The binder covers a patch of an Archaeoglobi metal-binding protein that takes in the helix near the start of the chain, a helical stretch near its end, and a loop from the middle. The binder is a nanobody, whose three variable loops, CDR1 to CDR3, rise from a conserved framework.

Target sequence: MQKEEVVVLHLVLFHVKRILEEAGIANGHFRAYENLGISPVNINRSKSDHKKAVLLLCKGIAEVFRTNQAKLLQNPRIKESIEMAKIIAH

Starting nanobody: QVQLQESGGGLVQPGGSLRLSCAASGSISSYTAVGWYRQAPGKQREPVAISALGDIADYAEPVKGRFTISRDNAQNKVYLQMNSLKPEDTAVYYCWLFDLRRRRSSWGQGTQVTVSS

Folding the sequences together gives this model.
């Protein structure tokens, strides 16, 4: 995967994180990601740093989904973002 | 393959504004991501603003609150509104589209932005 593709994936998953936070159900599951201190367009970070950020976002999202799957998958913004993330990662 | 041409660059004083435009030779509605990158002399090309499907956008920290990316699928254009310009914004600005299905990026030729008193 090229760096630009990883950055787009990072942005999409970051957006899912924000939706979950706005819904009040993030429940601290993104602390590891936040401690990494990397944004999707962080100009001084490598492709490897963005991949690590993506993995931490995936872990946090998976934890939230474990208890909220049906409701979250009905949200059109989350559904669209997850579909795009699957295509990029595949 | 879509061809990209940037316009709207130029010389501007600090605190000024510019609107960059990127014209595509064909439809951009199938592209999942659009963006603007910049390259200053002696530096690596860096992302400035990236927008993904569903109006998801993020910005490099130095430009947050000053720059806004947008797209017009009907006119096949991408824009970068740049406000409160600073000398450190001086760079060649490149338009970028990402075609997810083909796993290909398309790049423009670049437009020079110079912020100088």

Residues are numbered sequentially along each chain, not by an antibody scheme, and every change is made in the binder. All structures and outcomes here are computed predictions, and none has been measured in the laboratory.

## Trial 1: positions 53 and 105

What does Leu53→Asn + Ser105→Asp do to the starting design? The pair is predicted to strengthen binding greatly. In CDR2, Leu53 lay against the target's Glu80 and Met84, whereas Asn only grazes Met84. In CDR3, Ser105 had no steady partner, and Asp sits near the like-charged target Glu4.

Neither looks like a gain, but new contacts form elsewhere: the binder's Tyr31 meets target Ile87, its Tyr37 meets Ile43, and its Asp55 hydrogen-bonds to His15. The benefit may lie there, though neither change can be credited alone. This design becomes the running best.

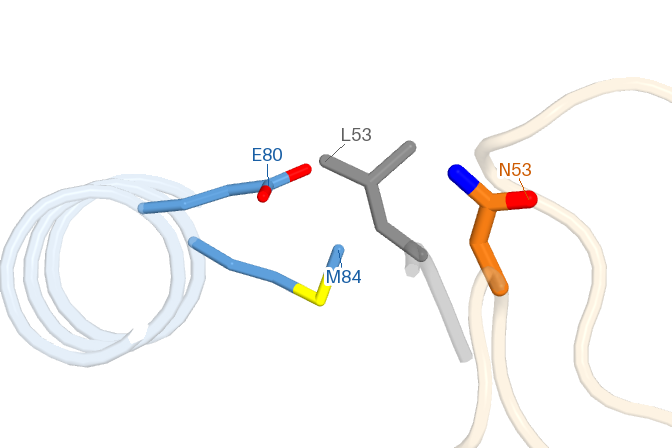
Leu53→Asn near Glu80 and Met84, with the old side chain gray, the new one orange and the target's residues blue. These views use one predicted model apiece and draw its polar contacts as dashes; the discussion ignores those that don't recur across predictions.

## Trial 2: positions 51 and 58

How does CDR2 take Ser51→Met + Asp58→Val? The pair is predicted to be strongly deleterious, and no reliable pose emerges. Ser51 only brushed the target's Leu11. Asp58, however, touched target Phe14, Pro40 and Val41 while hydrogen-bonding to Ser39 and the Val41 backbone. Valine's side chain cannot make those bonds, a plausible cause, although methionine may contribute.

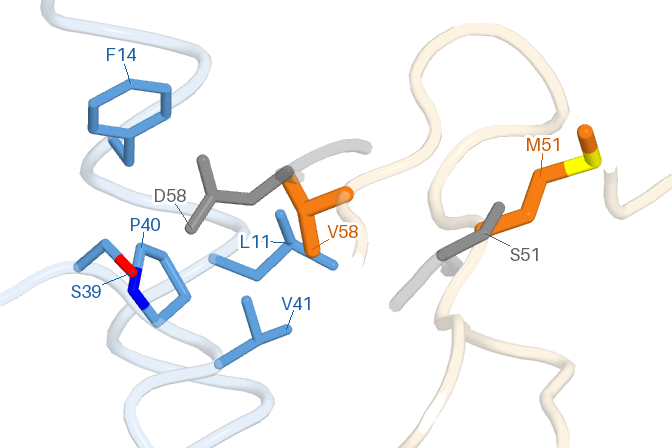
Asp58→Val and Ser51→Met with target Leu11, Phe14, Ser39, Pro40 and Val41.

## Trial 3: positions 56 and 103

What follows from Ile56→Phe + Arg103→His? Predicted binding weakens sharply, leaving no trustworthy pose. Ile56 in CDR2 rested on the target's Leu11 and His15, and Arg103 in CDR3 formed a salt bridge with its Glu5. A phenyl ring may crowd the first site, and the shorter, mostly uncharged histidine may fail at the second.

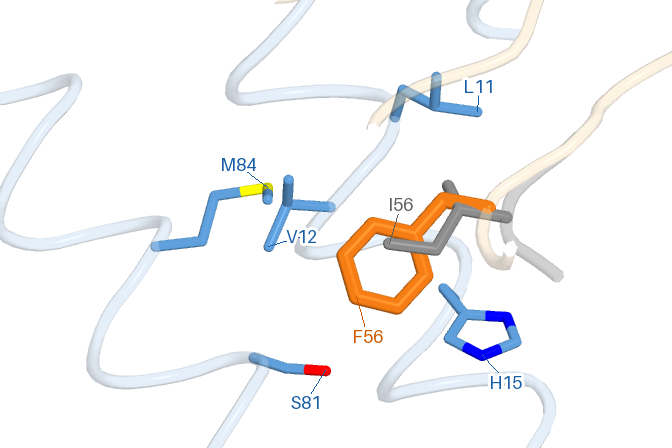
Ile56→Phe among target Leu11, Val12, His15, Ser81 and Met84.

## Trial 4: positions 58 and 98

Does Asp58→His + Phe98→Arg suit this surface? The prediction is strongly deleterious, with no dependable placement of the binder. The pair removes both the aspartate bonded to the target's loop and the CDR3 ring lying across target Gln2, Glu4 and Glu5. Their separate costs cannot be read from this result.

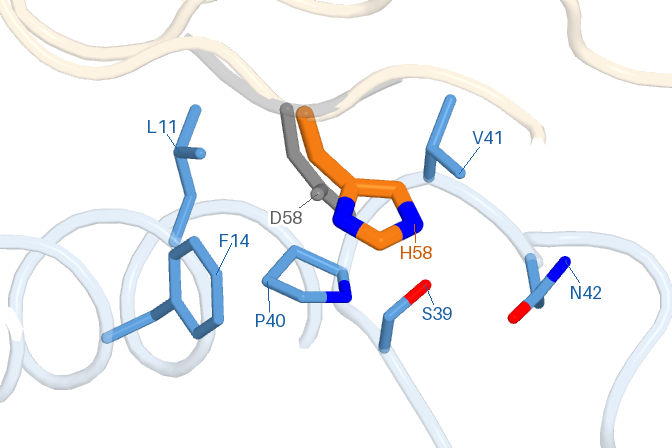
Asp58→His, laid onto the earlier design's pose, near target Leu11, Phe14 and Ser39 to Asn42.

## Trial 5: positions 96 and 103

What happens in CDR3 with Trp96→Asp + Arg103→Tyr? Together they are predicted to weaken binding. Trp96 only skimmed the target's Glu4, Arg103 paired with its Glu5, and neither replacement finds a steady contact. The binder's Phe98 also leaves target Gln2 and Glu5. Trading a positive charge away and adding a negative one probably suits this acidic patch poorly.

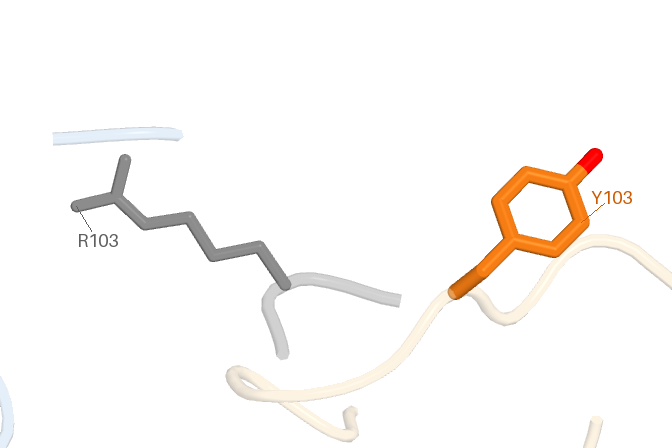
Arg103→Tyr, with the old binder laid onto the new pose and no target residue close enough to draw.

## Trial 6: position 58

Can Asp58→Tyr stand on its own? It is predicted to weaken binding severely, and the pose becomes uncertain. This isolates the position. Tyrosine can hydrogen-bond, but its hydroxyl sits at the end of a bulky ring, probably too far out to reach the target's Ser39 and Val41 backbone as aspartate did.

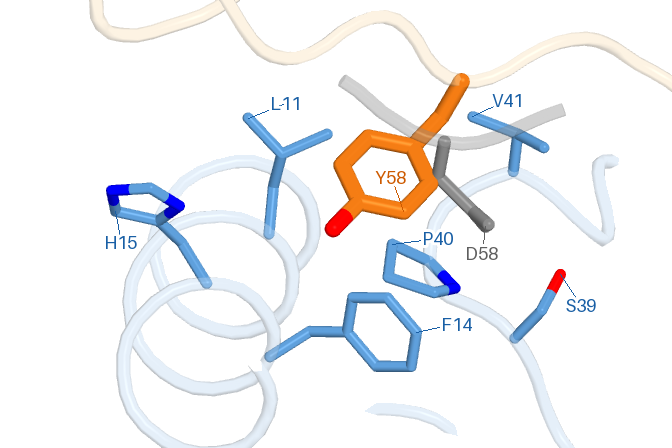
Asp58→Tyr beside target Leu11, Phe14, His15 and Ser39 to Val41.

## Trial 7: position 105

What comes of Asp105→Gln? The change is predicted to be beneficial. Aspartate placed a negative charge near the target's Glu4, while the neutral, longer glutamine lies against that residue and hydrogen-bonds to it. A likely repulsion has become an attraction, and the binder's Leu100 also gains contact with target Glu5. The running best now carries Asn53 and Gln105.

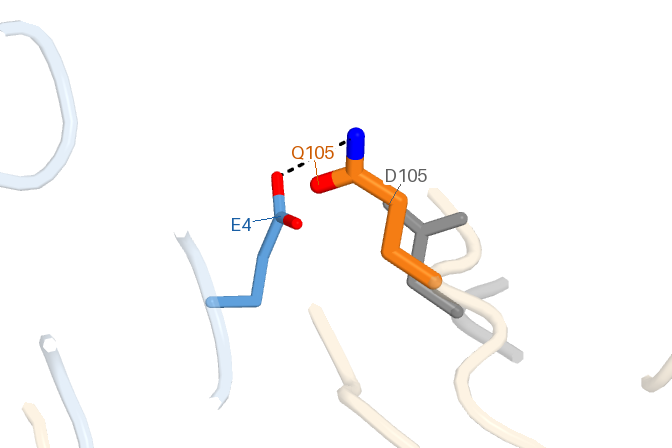
Asp105→Gln next to target Glu4.

## Trial 8: position 55

How much does Asp55→Asn matter? It is predicted to weaken binding. In the running best, this CDR2 aspartate forms a salt bridge with the target's Arg77, whereas asparagine merely brushes target His15. The two side chains are nearly the same shape, which suggests that the charge is what counts.

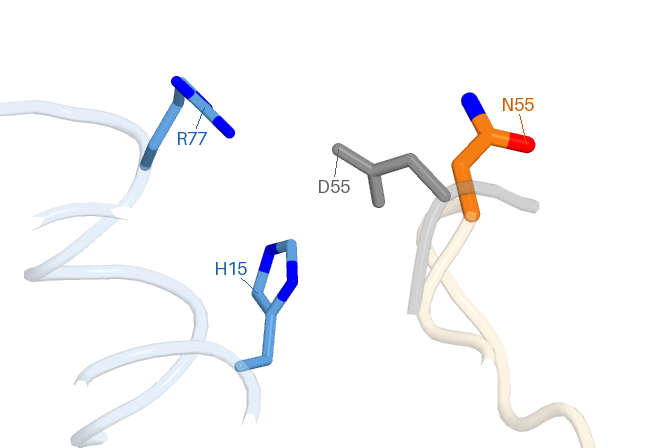
Asp55→Asn with target His15 and Arg77.

## Trial 9: position 58

How does Asp58→Tyr fare with Gln105 in place? Again it is predicted to be strongly deleterious. This time there is a pose, but a shifted one. Tyrosine touches the target's Leu11 and hydrogen-bonds to its backbone, giving up aspartate's hold on the loop. The binder's framework Tyr37 also loses target Val41 and Ile43, so one new bond apparently cannot replace the old network.

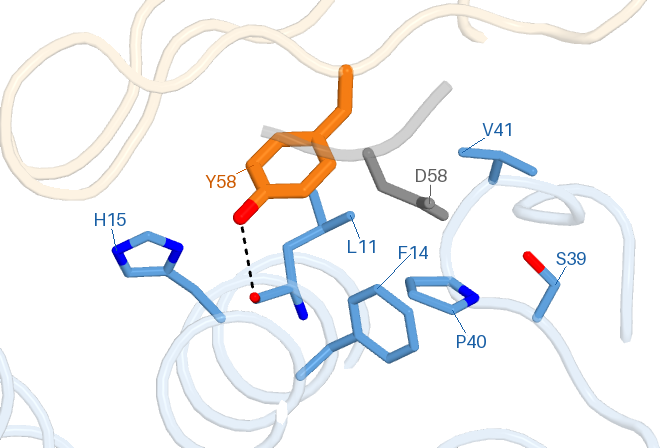
Asp58→Tyr shown with target Leu11, Phe14, His15, Ser39, Pro40 and Val41.

## Trial 10: position 51

What is the effect of Ser51→Asp? A large loss of binding is predicted. Serine hardly touched the target's Leu11, and aspartate has no steady partner. The binder shifts, and its Tyr37 leaves target Val41 and Ile43 for Glu4. A charge may be unwelcome so near a hydrophobic surface, or it may disturb the shape of CDR2.

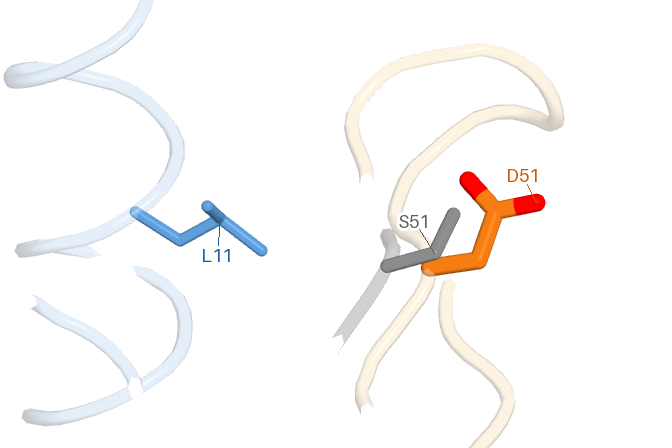
Ser51→Asp near target Leu11.

## Trial 11: position 98

What does Phe98→Arg do by itself? It is predicted to be deleterious. Phenylalanine spanned the target's Gln2, Glu4 and Glu5. Arginine hydrogen-bonds to Gln2 and touches Glu4, but forms no salt bridge with either glutamate. Nearby opposite charges do not guarantee a pairing, and the ring's broad face seems more useful here.

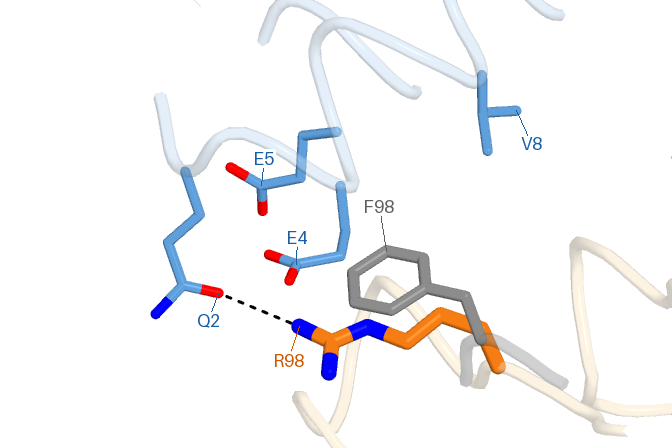
Phe98→Arg among target Gln2, Glu4, Glu5 and Val8.

## Trial 12: positions 55 and 98

Where does Asp55→Ser + Phe98→Ile lead? Binding is predicted to weaken greatly. Serine loses the salt bridge to the target's Arg77, and isoleucine reaches only Glu5 of the three target residues the ring covered. The binder's Arg103 gains hydrogen bonds to the backbone of target Ile87 and Ile88, apparently too little to compensate.

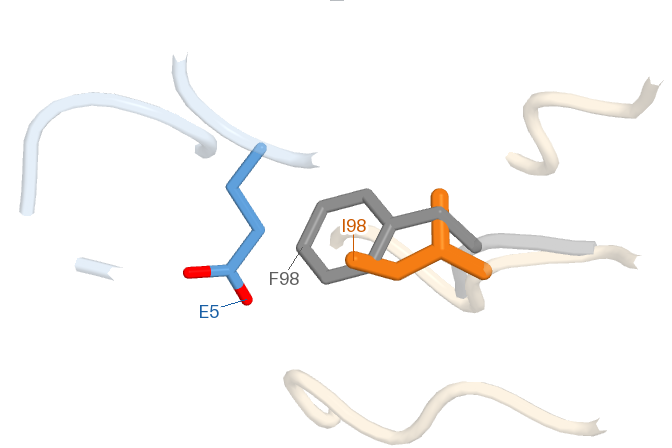
Phe98→Ile near target Glu5, with the old binder laid onto the new pose.

## Trial 13: positions 55 and 103

And what of Asp55→Ser + Arg103→Ser? This pair is predicted to be deleterious. Ser55 has no steady contact, while Ser103 hydrogen-bonds to the target's Glu5 in place of arginine's salt bridge. Two ion pairs disappear together, so the cost cannot be assigned to either.

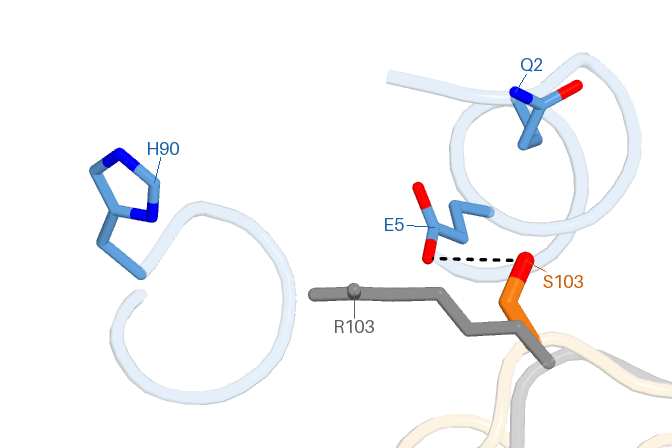
Arg103→Ser with target Gln2, Glu5 and His90.

## Trial 14: position 59

Does Tyr59→Asn make a difference? It is predicted to weaken binding substantially. Both side chains at this CDR2 position only graze the target's Val41, so direct contacts do not explain the result. The binder's neighbouring Asp58 loses target Phe14, and its Tyr37 loses a bond to the Val41 backbone. Perhaps the ring supports the binder's own structure.

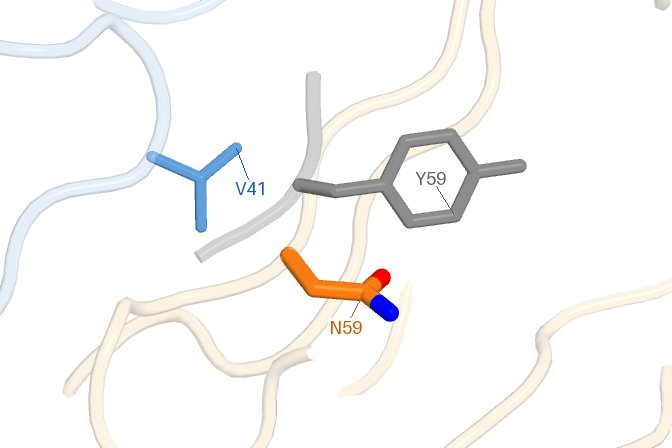
Tyr59→Asn beside target Val41.

## Trial 15: position 55

How does the interface respond to Asp55→Tyr? The predicted effect is strongly deleterious. Tyrosine lies against the target's His15, Arg77 and Glu80 and hydrogen-bonds to Glu80, but the salt bridge with Arg77 is gone. As with asparagine, losing the charge seems costly, and touching more residues does not make up for it.

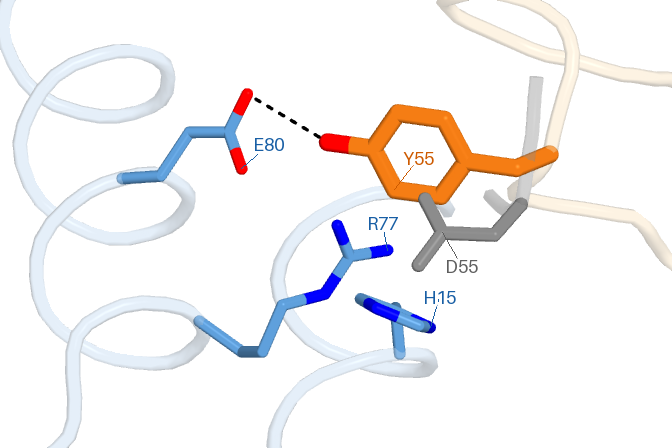
Asp55→Tyr among target His15, Arg77 and Glu80.

## Trial 16: position 58

Is there room for Asp58→Ile? The change is predicted to weaken binding drastically, with no credible pose. The target's Phe14, Pro40 and Val41 make the site look hydrophobic, yet isoleucine cannot bond to Ser39 or the Val41 backbone. Every replacement tried here is consistent with a need for aspartate's short, polar reach.

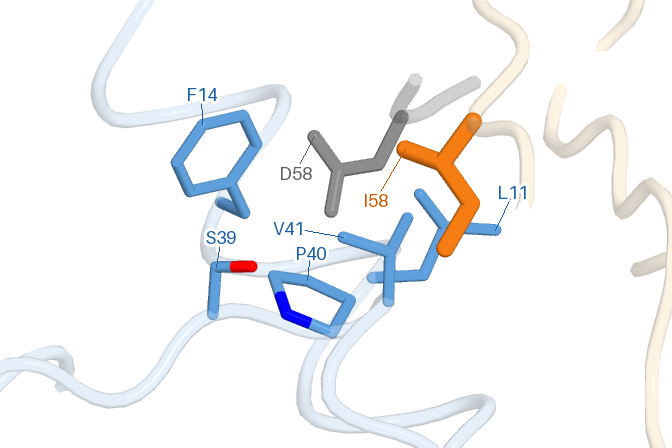
Asp58→Ile near target Leu11, Phe14, Ser39, Pro40 and Val41.

## Trial 17: position 98

What results from Phe98→Gln? A strongly deleterious effect is predicted. Glutamine touches the target's Glu5 and Val8, but no longer Gln2 or Glu4. The pose shifts, and the binder's Tyr37 lets go of the target's loop. Like arginine and isoleucine, glutamine lacks the flat ring that appears to seat CDR3.

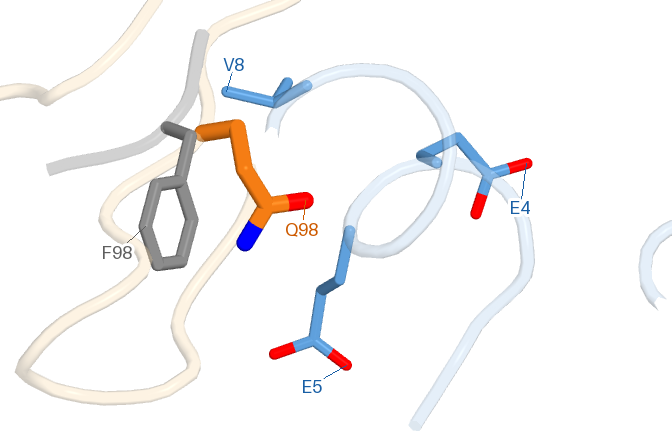
Phe98→Gln with target Glu4, Glu5 and Val8, the old binder laid onto the new pose.

## Trial 18: positions 30 and 100

What does Ser30→Thr + Leu100→Glu bring? The pair is predicted to be neutral. In CDR1, serine and threonine alike just brush the target's Met84. In CDR3, Leu100 touched target Glu5 and Ile88, while glutamate has no steady contact. Leucine's contacts may therefore be dispensable, unless threonine offsets their loss. The running best stays as it was.

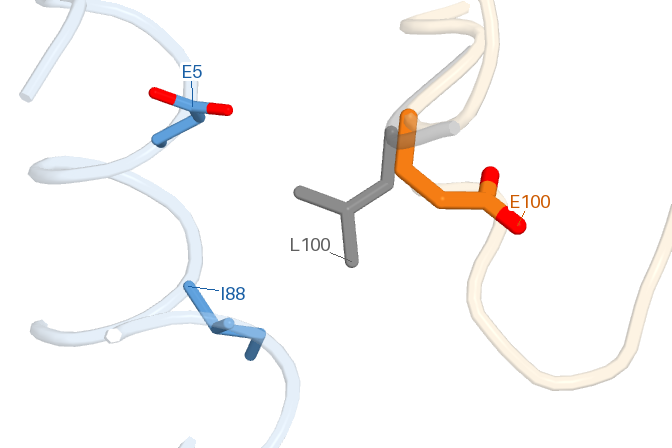
Leu100→Glu near target Glu5 and Ile88.

## What the target wants

The best design overall comes from trial 7. It differs from the start by Leu53→Asn + Ser105→Gln, has a confidently modelled interface, and is predicted to bind much more strongly.

Final nanobody: QVQLQESGGGLVQPGGSLRLSCAASGSISSYTAVGWYRQAPGKQREPVAISANGDIADYAEPVKGRFTISRDNAQNKVYLQMNSLKPEDTAVYYCWLFDLRRRRQSWGQGTQVTVSS

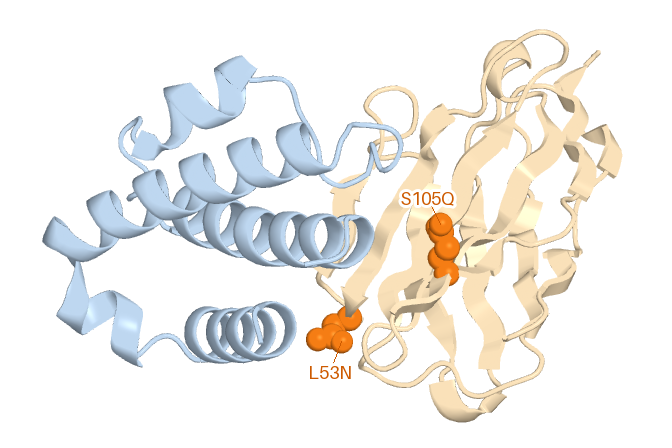
The final complex, with the target pale blue, the binder pale orange and the side chains that differ from the start as orange spheres.

In CDR2, the predictions favor aspartate at binder position 58, bonded to the target's Ser39 and Val41 backbone, and another at 55, paired with its Arg77. In CDR3, they favor phenylalanine at 98 across target Gln2, Glu4 and Glu5, and neutral glutamine over aspartate at 105, beside Glu4. The binder's Arg103, paired with target Glu5, and its Ile56, resting on Leu11 and His15, also look worth keeping, though neither was changed alone. Asn53 likewise arrived only as part of a pair.

Around these positions, the binder's Tyr37 holds the target's loop and its Tyr31 rests on target Ile87, contacts that often vanish in designs with weaker predicted binding. The predictions argue against bulky or hydrophobic side chains at 58, uncharged ones at 55, and giving up the ring at 98. They also disfavor aspartate at 51 and asparagine at 59, even though those positions hardly touch the target.